Design review of a nanobody against a Streptomyces TOBE domain-containing protein

The target is a TOBE domain-containing protein from Streptomyces.

Target sequence: MKVAPDARVIAAGDLNDTHVGERFSYENAEGVAFHARIAFVEVRHDLVNVTLDGVVHEGNSVVLGLRPEEELHFTP

Starting nanobody, numbered sequentially along the chain: EVQLVESGGGVVQPGGSLRLSCAASGFTQPILTMYWYRQAAGIERELIASITDSGDTDYVDSVKGRFTISRDNSENTMYLQMNSLRAEDTGLYYCTALSPPSAKYKPLILVLYWGQGTLVTVSS

Structure prediction before any mutation:
Amino acid sequence: MKVAPDARVIAAGDLNDTHVGERFSYENAEGVAFHARIAFVEVRHDLVNVTLDGVVHEGNSVVLGLRPEEELHFTP
Amino acid sequence: EVQLVESGGGVVQPGGSLRLSCAASGFTQPILTMYWYRQAAGIERELIASITDSGDTDYVDSVKGRFTISRDNSENTMYLQMNSLRAEDTGLYYCTALSPPSAKYKPLILVLYWGQGTLVTVSS
């Protein structure tokens, strides 16, 4: 995974409303990478749903379903 | 085609009750979490309640104890029982559902589908 050297790393389970509007990078184990801004975040006991700002599928918002331990890389 | 259709909105006096329904159809993948959002005039949409496919619920503080979300998975229907309604509950209430758009987007990619909304007016 390619990230900026000064990127801030946050576990998905530590996300909250203060992260809304921030840009992040994430890459899963299959090498699928996402570079997006957080529009909304929902943190539950065993999962985190991150809604991607301006990313749509047939007019509907796209959401990443992440495990709490997955790492997101934030760029300034 | 995926559809979410809300019903049950109307005009009610403060302290009154309404029950909203949301019927889901056209989903080819499991519906995971369903949500109610509301939007008052001039304000951003607010998530107010959620329910997972296993029945786990969550609420924003302003509705706790007054609103109850429930779900009938056999009929793909979600409900919101709204009691002790207040003027600030006035707004357009949207049903939403989180589901993969197809089997090929597993397990990470989900889509949040939106209904058209049903209007709730709490007015004396």

All structures and outcomes here are computational predictions, with no experiment behind them.

The first variant makes two mutations in the nanobody's CDR3, L108M and V111Q. Leu108 lies against target Asn28, Phe34 and Leu64 and shares a backbone hydrogen bond with target Gly65, while Val111 touches target His57 and Asn60. Predicted affinity falls. No reliable pose emerges, and the two effects cannot be separated.

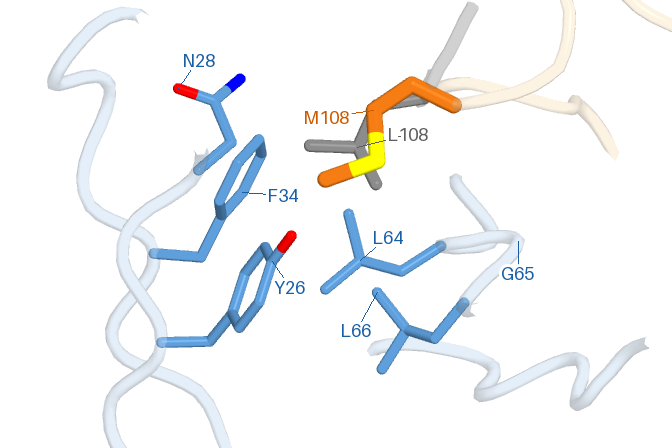
L108M near target Asn28, Phe34 and Leu64, with the old side chain gray, the new one orange and target residues blue. Dashes in these pictures mark polar contacts in a single prediction; only those that persist from model to model count as bonds in the text.

Again from the starting sequence, T52S and I109V each remove one carbon. Thr52 in CDR2 rests on target Arg44, and Ile109 in CDR3 on target Phe34. The modelled interface deteriorates, and the nanobody's placement becomes uncertain. Thinner packing at either site could be responsible.

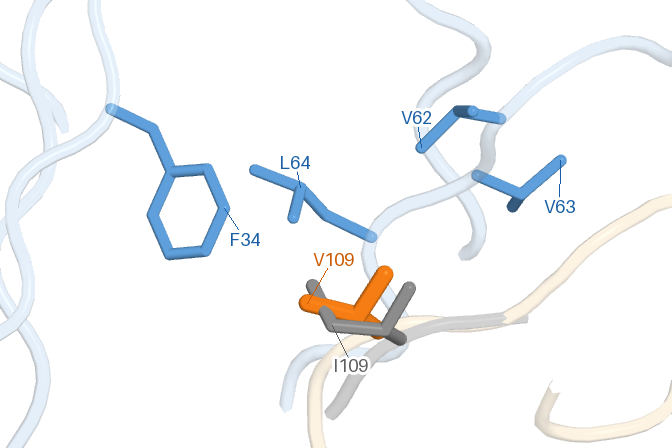
I109V beside target Phe34, Val62 and Leu64.

K106G removes a CDR3 side chain that has no lasting contact with the target. Predicted affinity rises, and this variant becomes the working design. Gly106 makes no lasting contact either, so any benefit may come from the extra backbone conformations that glycine allows.

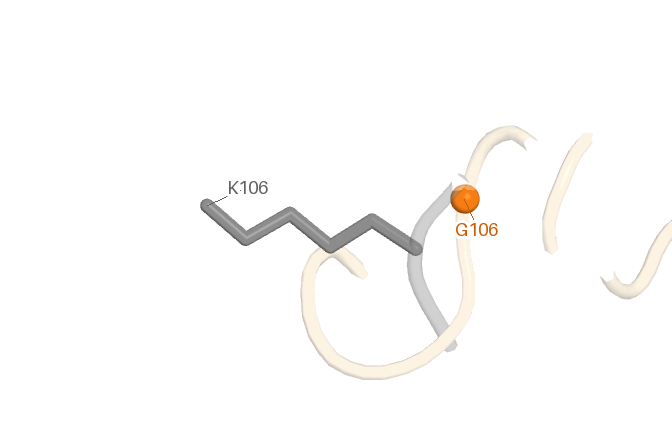
K106G, with no target residue near enough to draw.

L110Y puts an aromatic ring in place of a CDR3 leucine that both touches target Val63 and hydrogen-bonds to it, backbone to backbone. The modelled interface deteriorates sharply. There is no trustworthy pose to inspect, but tyrosine may be too bulky to sit over this target strand.

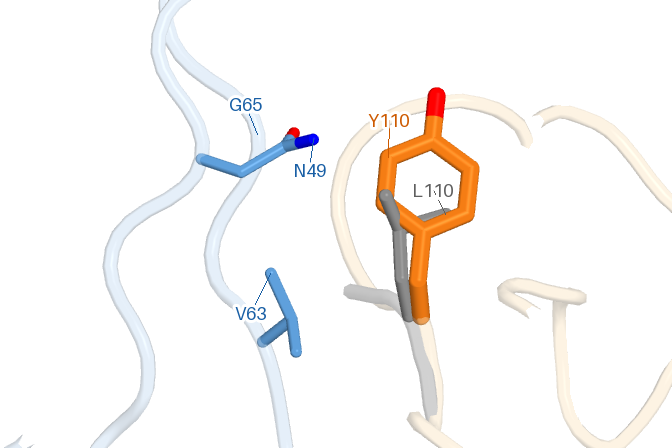
L110Y near target Asn49, Val63 and Gly65.

Y105L changes a CDR3 tyrosine that has no consistent target partner in the working design. Predicted affinity falls. Leu105 reaches target His57, nanobody Tyr37 meets target Phe40, and nanobody Trp114 hydrogen-bonds to target Asn60 and Ser61. However, nanobody Ser50 loses its bond to target Arg44, and Leu108 leaves target Phe34, suggesting a rearrangement that costs more than it gains.

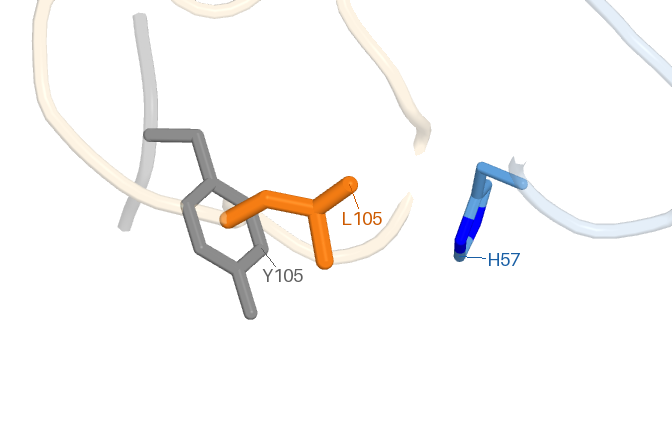
Y105L beside target His57.

The next variant combines S50E and L98V. Ser50 in CDR2 hydrogen-bonds to target Arg44, and Leu98 in CDR3 leans on target Val63. A large fall in predicted affinity follows, with no dependable pose. Glutamate could pair with arginine in principle, but it may not fit here, or valine may be too short to preserve the packing.

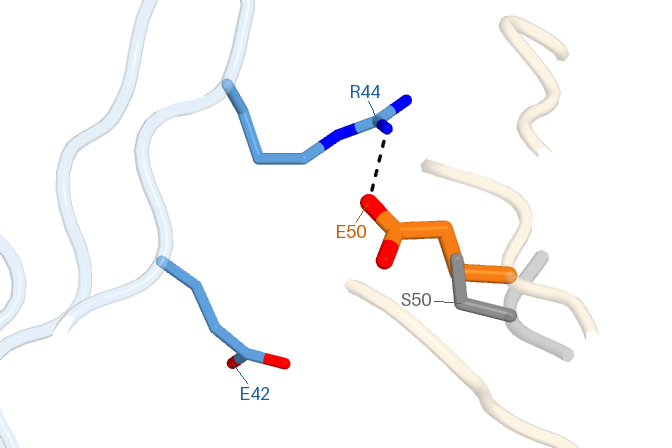
S50E near target Glu42 and Arg44.

S50W changes only that serine, the partner of target Arg44. The modelled interface deteriorates badly, and the complex cannot be placed with confidence. Both replacements tried are larger than serine, which suggests that a small hydrogen-bonding side chain suits this spot.

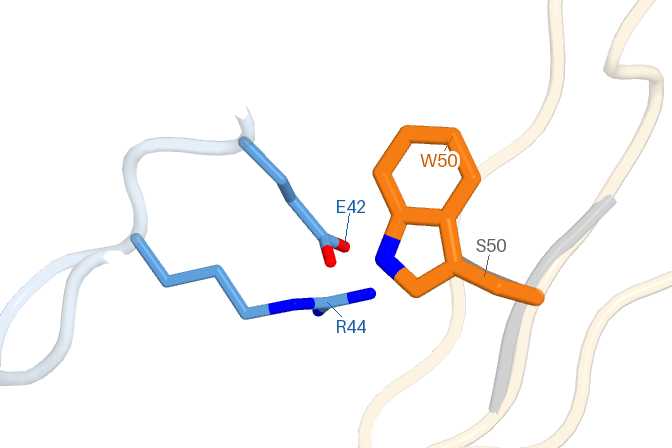
S50W laid onto the earlier design's pose, near target Glu42 and Arg44.

D56Q neutralizes a CDR2 aspartate that grazes target Arg44, while L110M replaces the leucine on target Val63. Predicted affinity falls. Gln56 only brushes target Arg44 and His45, and Met110 keeps both the backbone bond and the packing. The contacts hardly explain the loss, though the missing charge or methionine's flexibility might.

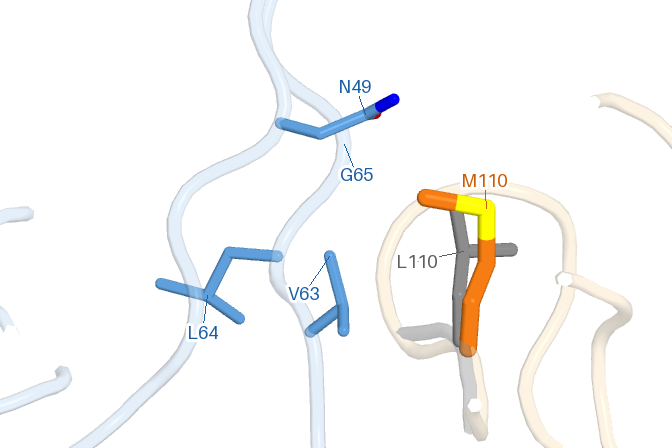
L110M near target Asn49, Val63 and Gly65.

L98K and L110N turn both nanobody leucines on target Val63 into polar residues. The modelled interface deteriorates severely. No clear pose remains, plausibly because neither a charged amine nor an amide makes a good neighbour for a nonpolar valine.

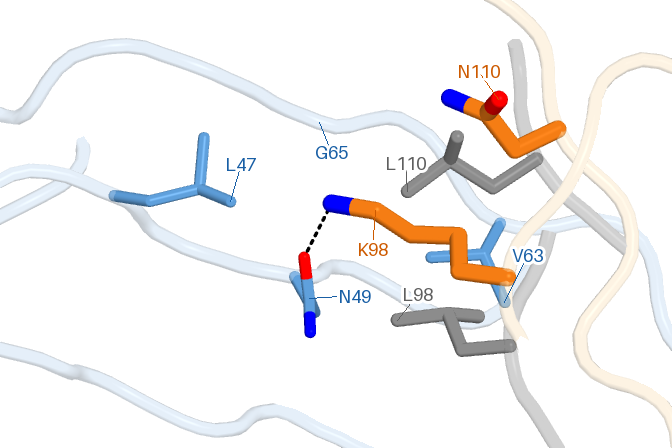
L110N and L98K around target Leu47, Asn49 and Val63.

L98W enlarges a nanobody side chain on target Val63, and V111T adds a hydroxyl to the one touching target His57 and Asn60. Predicted affinity falls steeply, leaving the binding geometry unresolved. Crowding by tryptophan is one possible cause and the polarity of threonine another.

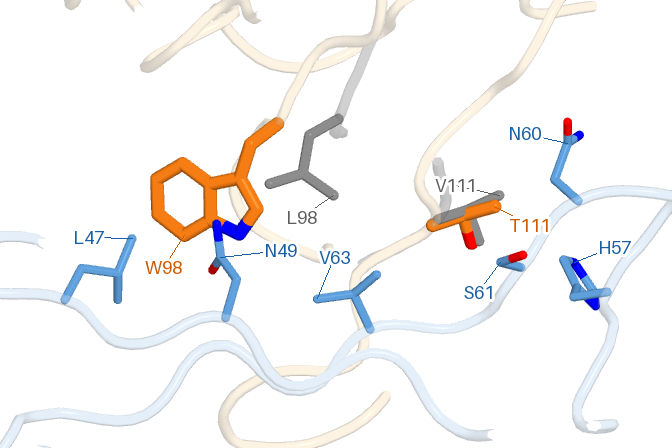
L98W and V111T near target His57, Asn60 and Val63.

Y35R replaces a CDR1 tyrosine that lies against target Glu42 and hydrogen-bonds to it. Predicted affinity is essentially unchanged, and the working design keeps tyrosine. Arg35 forms a salt bridge with the same glutamate, apparently a fair exchange for the tyrosine's interactions.

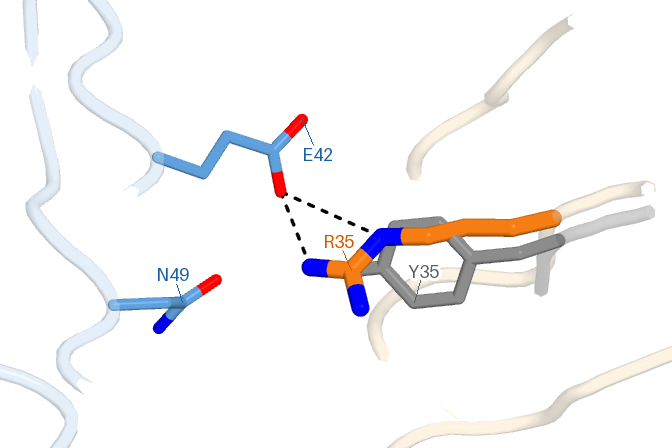
Y35R beside target Glu42 and Asn49.

A103P and P107E add one proline to CDR3 and remove another. Ala103 has no persistent target contact, and Pro107 only skims target Gly65. The modelled interface improves, so both mutations join K106G in the working design. Pro103 still has no partner and Glu107 still skims the glycine. A change in loop conformation may be the reason, but neither mutation can be credited alone.

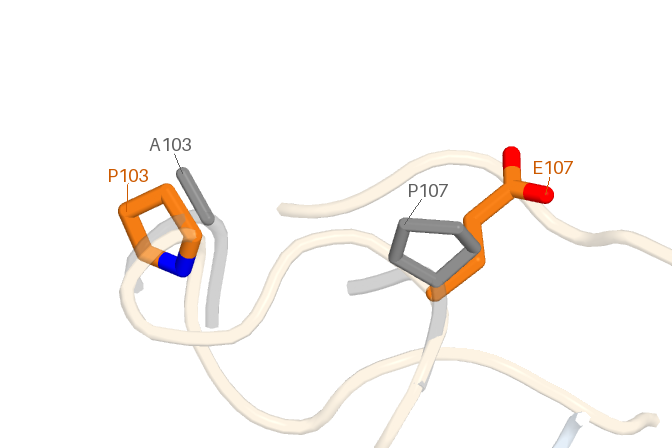
P107E and A103P, with no target residue near enough to draw.

L108M now returns by itself. In this working design, Leu108 touches target Phe34 and bonds through its backbone to target Gly65. Predicted affinity falls sharply. Met108 keeps both interactions and adds contact with target Asn28, so lost contacts are not the explanation. Leucine's shape may simply fit better.

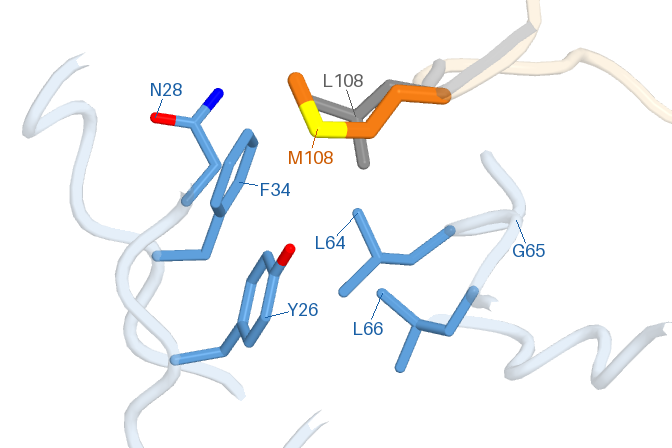
L108M among target Asn28, Phe34 and Gly65.

T33I changes a CDR1 threonine with no regular target partner, and E107D shortens the glutamate that brushes target Gly65. The modelled interface deteriorates greatly. Ile33 now meets target Arg44, nanobody Tyr113 gains contact with target Asn60, and Asp107 remains marginal. A nonpolar group beside the arginine might disturb its polar surroundings, although E107D could also be responsible.

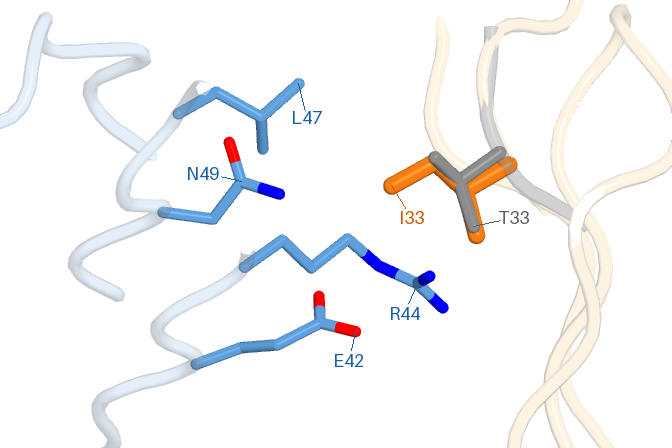
T33I near target Glu42, Arg44 and Leu47.

Y35F removes just the hydroxyl from the nanobody tyrosine that hydrogen-bonds to target Glu42. Predicted affinity falls a long way, and no convincing pose is found. Since arginine was tolerated here, a polar partner for the glutamate seems to matter more than the ring.

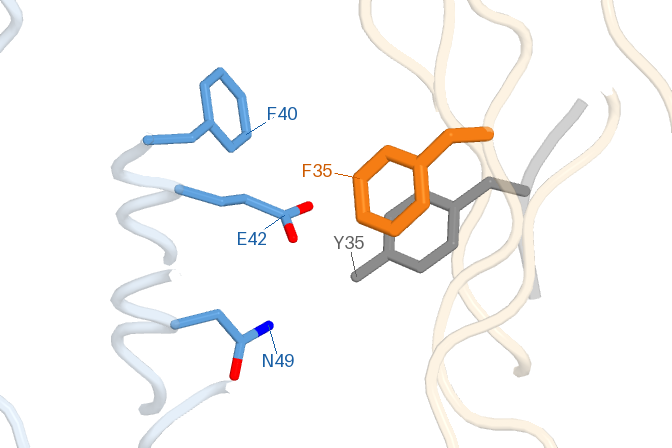
Y35F near target Phe40, Glu42 and Asn49.

Q29L and P101L introduce two leucines. Gln29 in CDR1 has no stable target contact, whereas Pro101 in CDR3 rests on target His57. The modelled interface improves, and both are carried forward. Leu29 remains without a partner and Leu101 keeps the histidine contact. Leucine may cover that ring better or relax the loop, but the contribution of each mutation is unknown.

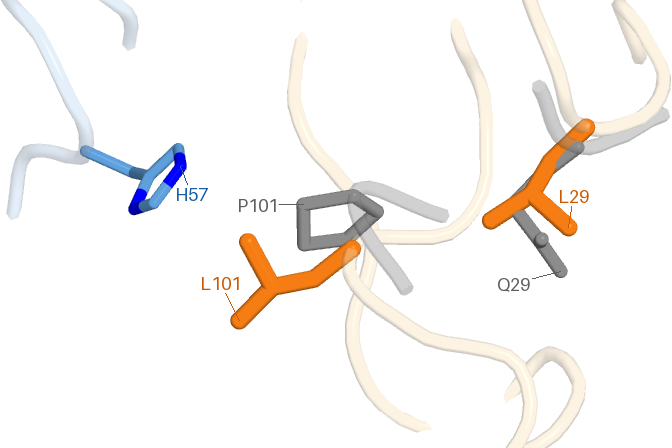
P101L and Q29L, shown with target His57.

D56E lengthens the nanobody aspartate, which by now forms a salt bridge with target Arg44, and L112S shrinks a CDR3 residue whose backbone bonds to target Ser61. Predicted affinity holds about level, and neither mutation is kept. Glu56 gives up the bridge and sits near the like charge of target Asp46, while Ser112 retains the backbone bond. Both positions may be tolerant, or their effects may cancel.

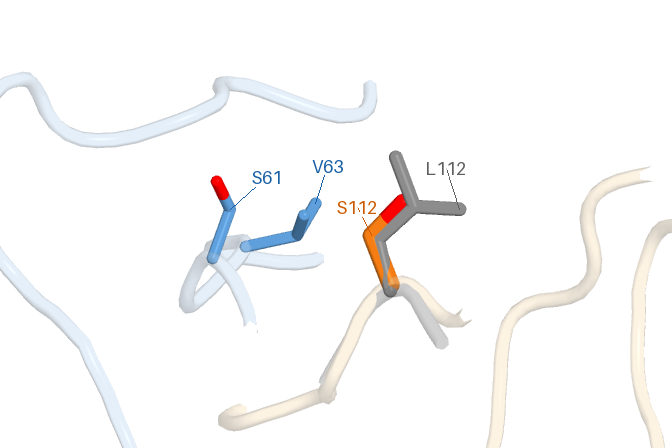
L112S beside target Ser61 and Val63.

L108I moves the side-chain branch of Leu108, whose one steady contact at this stage is the backbone bond to target Gly65. The modelled interface deteriorates markedly. Ile108 keeps that bond, but nanobody Tyr105 loses the contact it has acquired with target Val32. Branching next to the backbone may shift the loop, and together with L108M this suggests a preference for leucine's particular shape.

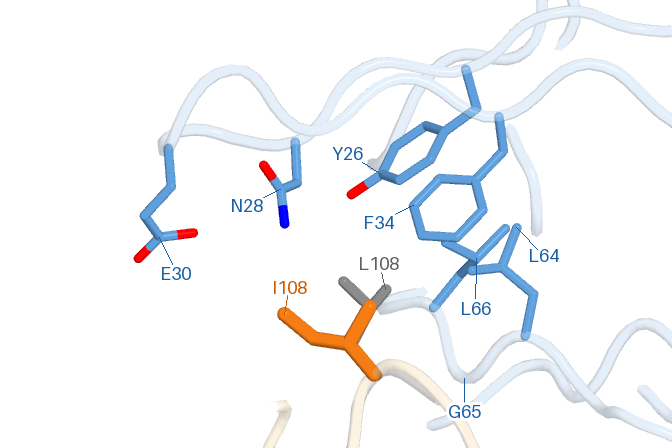
L108I among target Asn28, Phe34, Leu64 and Gly65.

The best design overall carries Q29L, P101L, A103P, K106G and P107E. Its interface is modelled with confidence, and its predicted affinity is far above that of the start.

Final sequence: EVQLVESGGGVVQPGGSLRLSCAASGFTLPILTMYWYRQAAGIERELIASITDSGDTDYVDSVKGRFTISRDNSENTMYLQMNSLRAEDTGLYYCTALSPLSPKYGELILVLYWGQGTLVTVSS

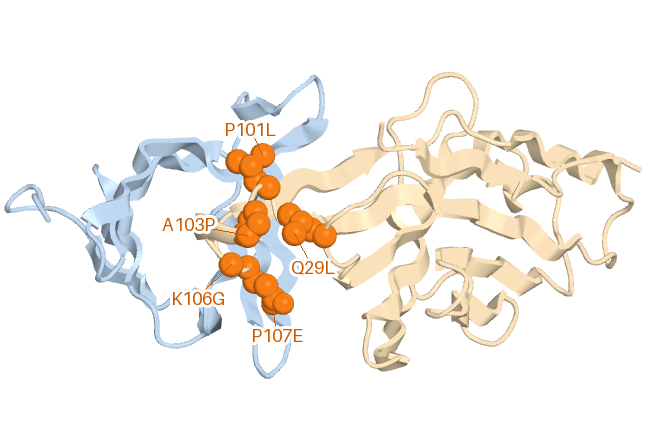
The final complex, with the target pale blue, the nanobody pale orange and side chains that differ from the start as orange spheres.

The predictions favor a binder whose CDR3 runs alongside a target strand, with the backbones of Leu108, Leu110 and Leu112 bonding to target Gly65, Val63 and Ser61, respectively. Leucine is preferred to methionine or isoleucine at 108, and to tyrosine at 110. Nonpolar side chains surround this pairing: Leu98 and Leu110 on target Val63, Ile109 on target Phe34, and Leu101 and Val111 on target His57. The evidence for nanobody positions 98, 101, 109 and 111 comes only from paired mutations. Tyr105, on target Val32, is also worth keeping.

The target's charged residues appear to want polar partners: tyrosine or arginine at nanobody position 35 for target Glu42, and a small serine at 50, supported by Thr52 and Asp56, for target Arg44. The predictions argue against phenylalanine at 35, bulk at 50, and large or polar replacements around target Val63. They favor keeping that core and exploring the nanobody loop from 101 to 107, where every improving variant has a mutation.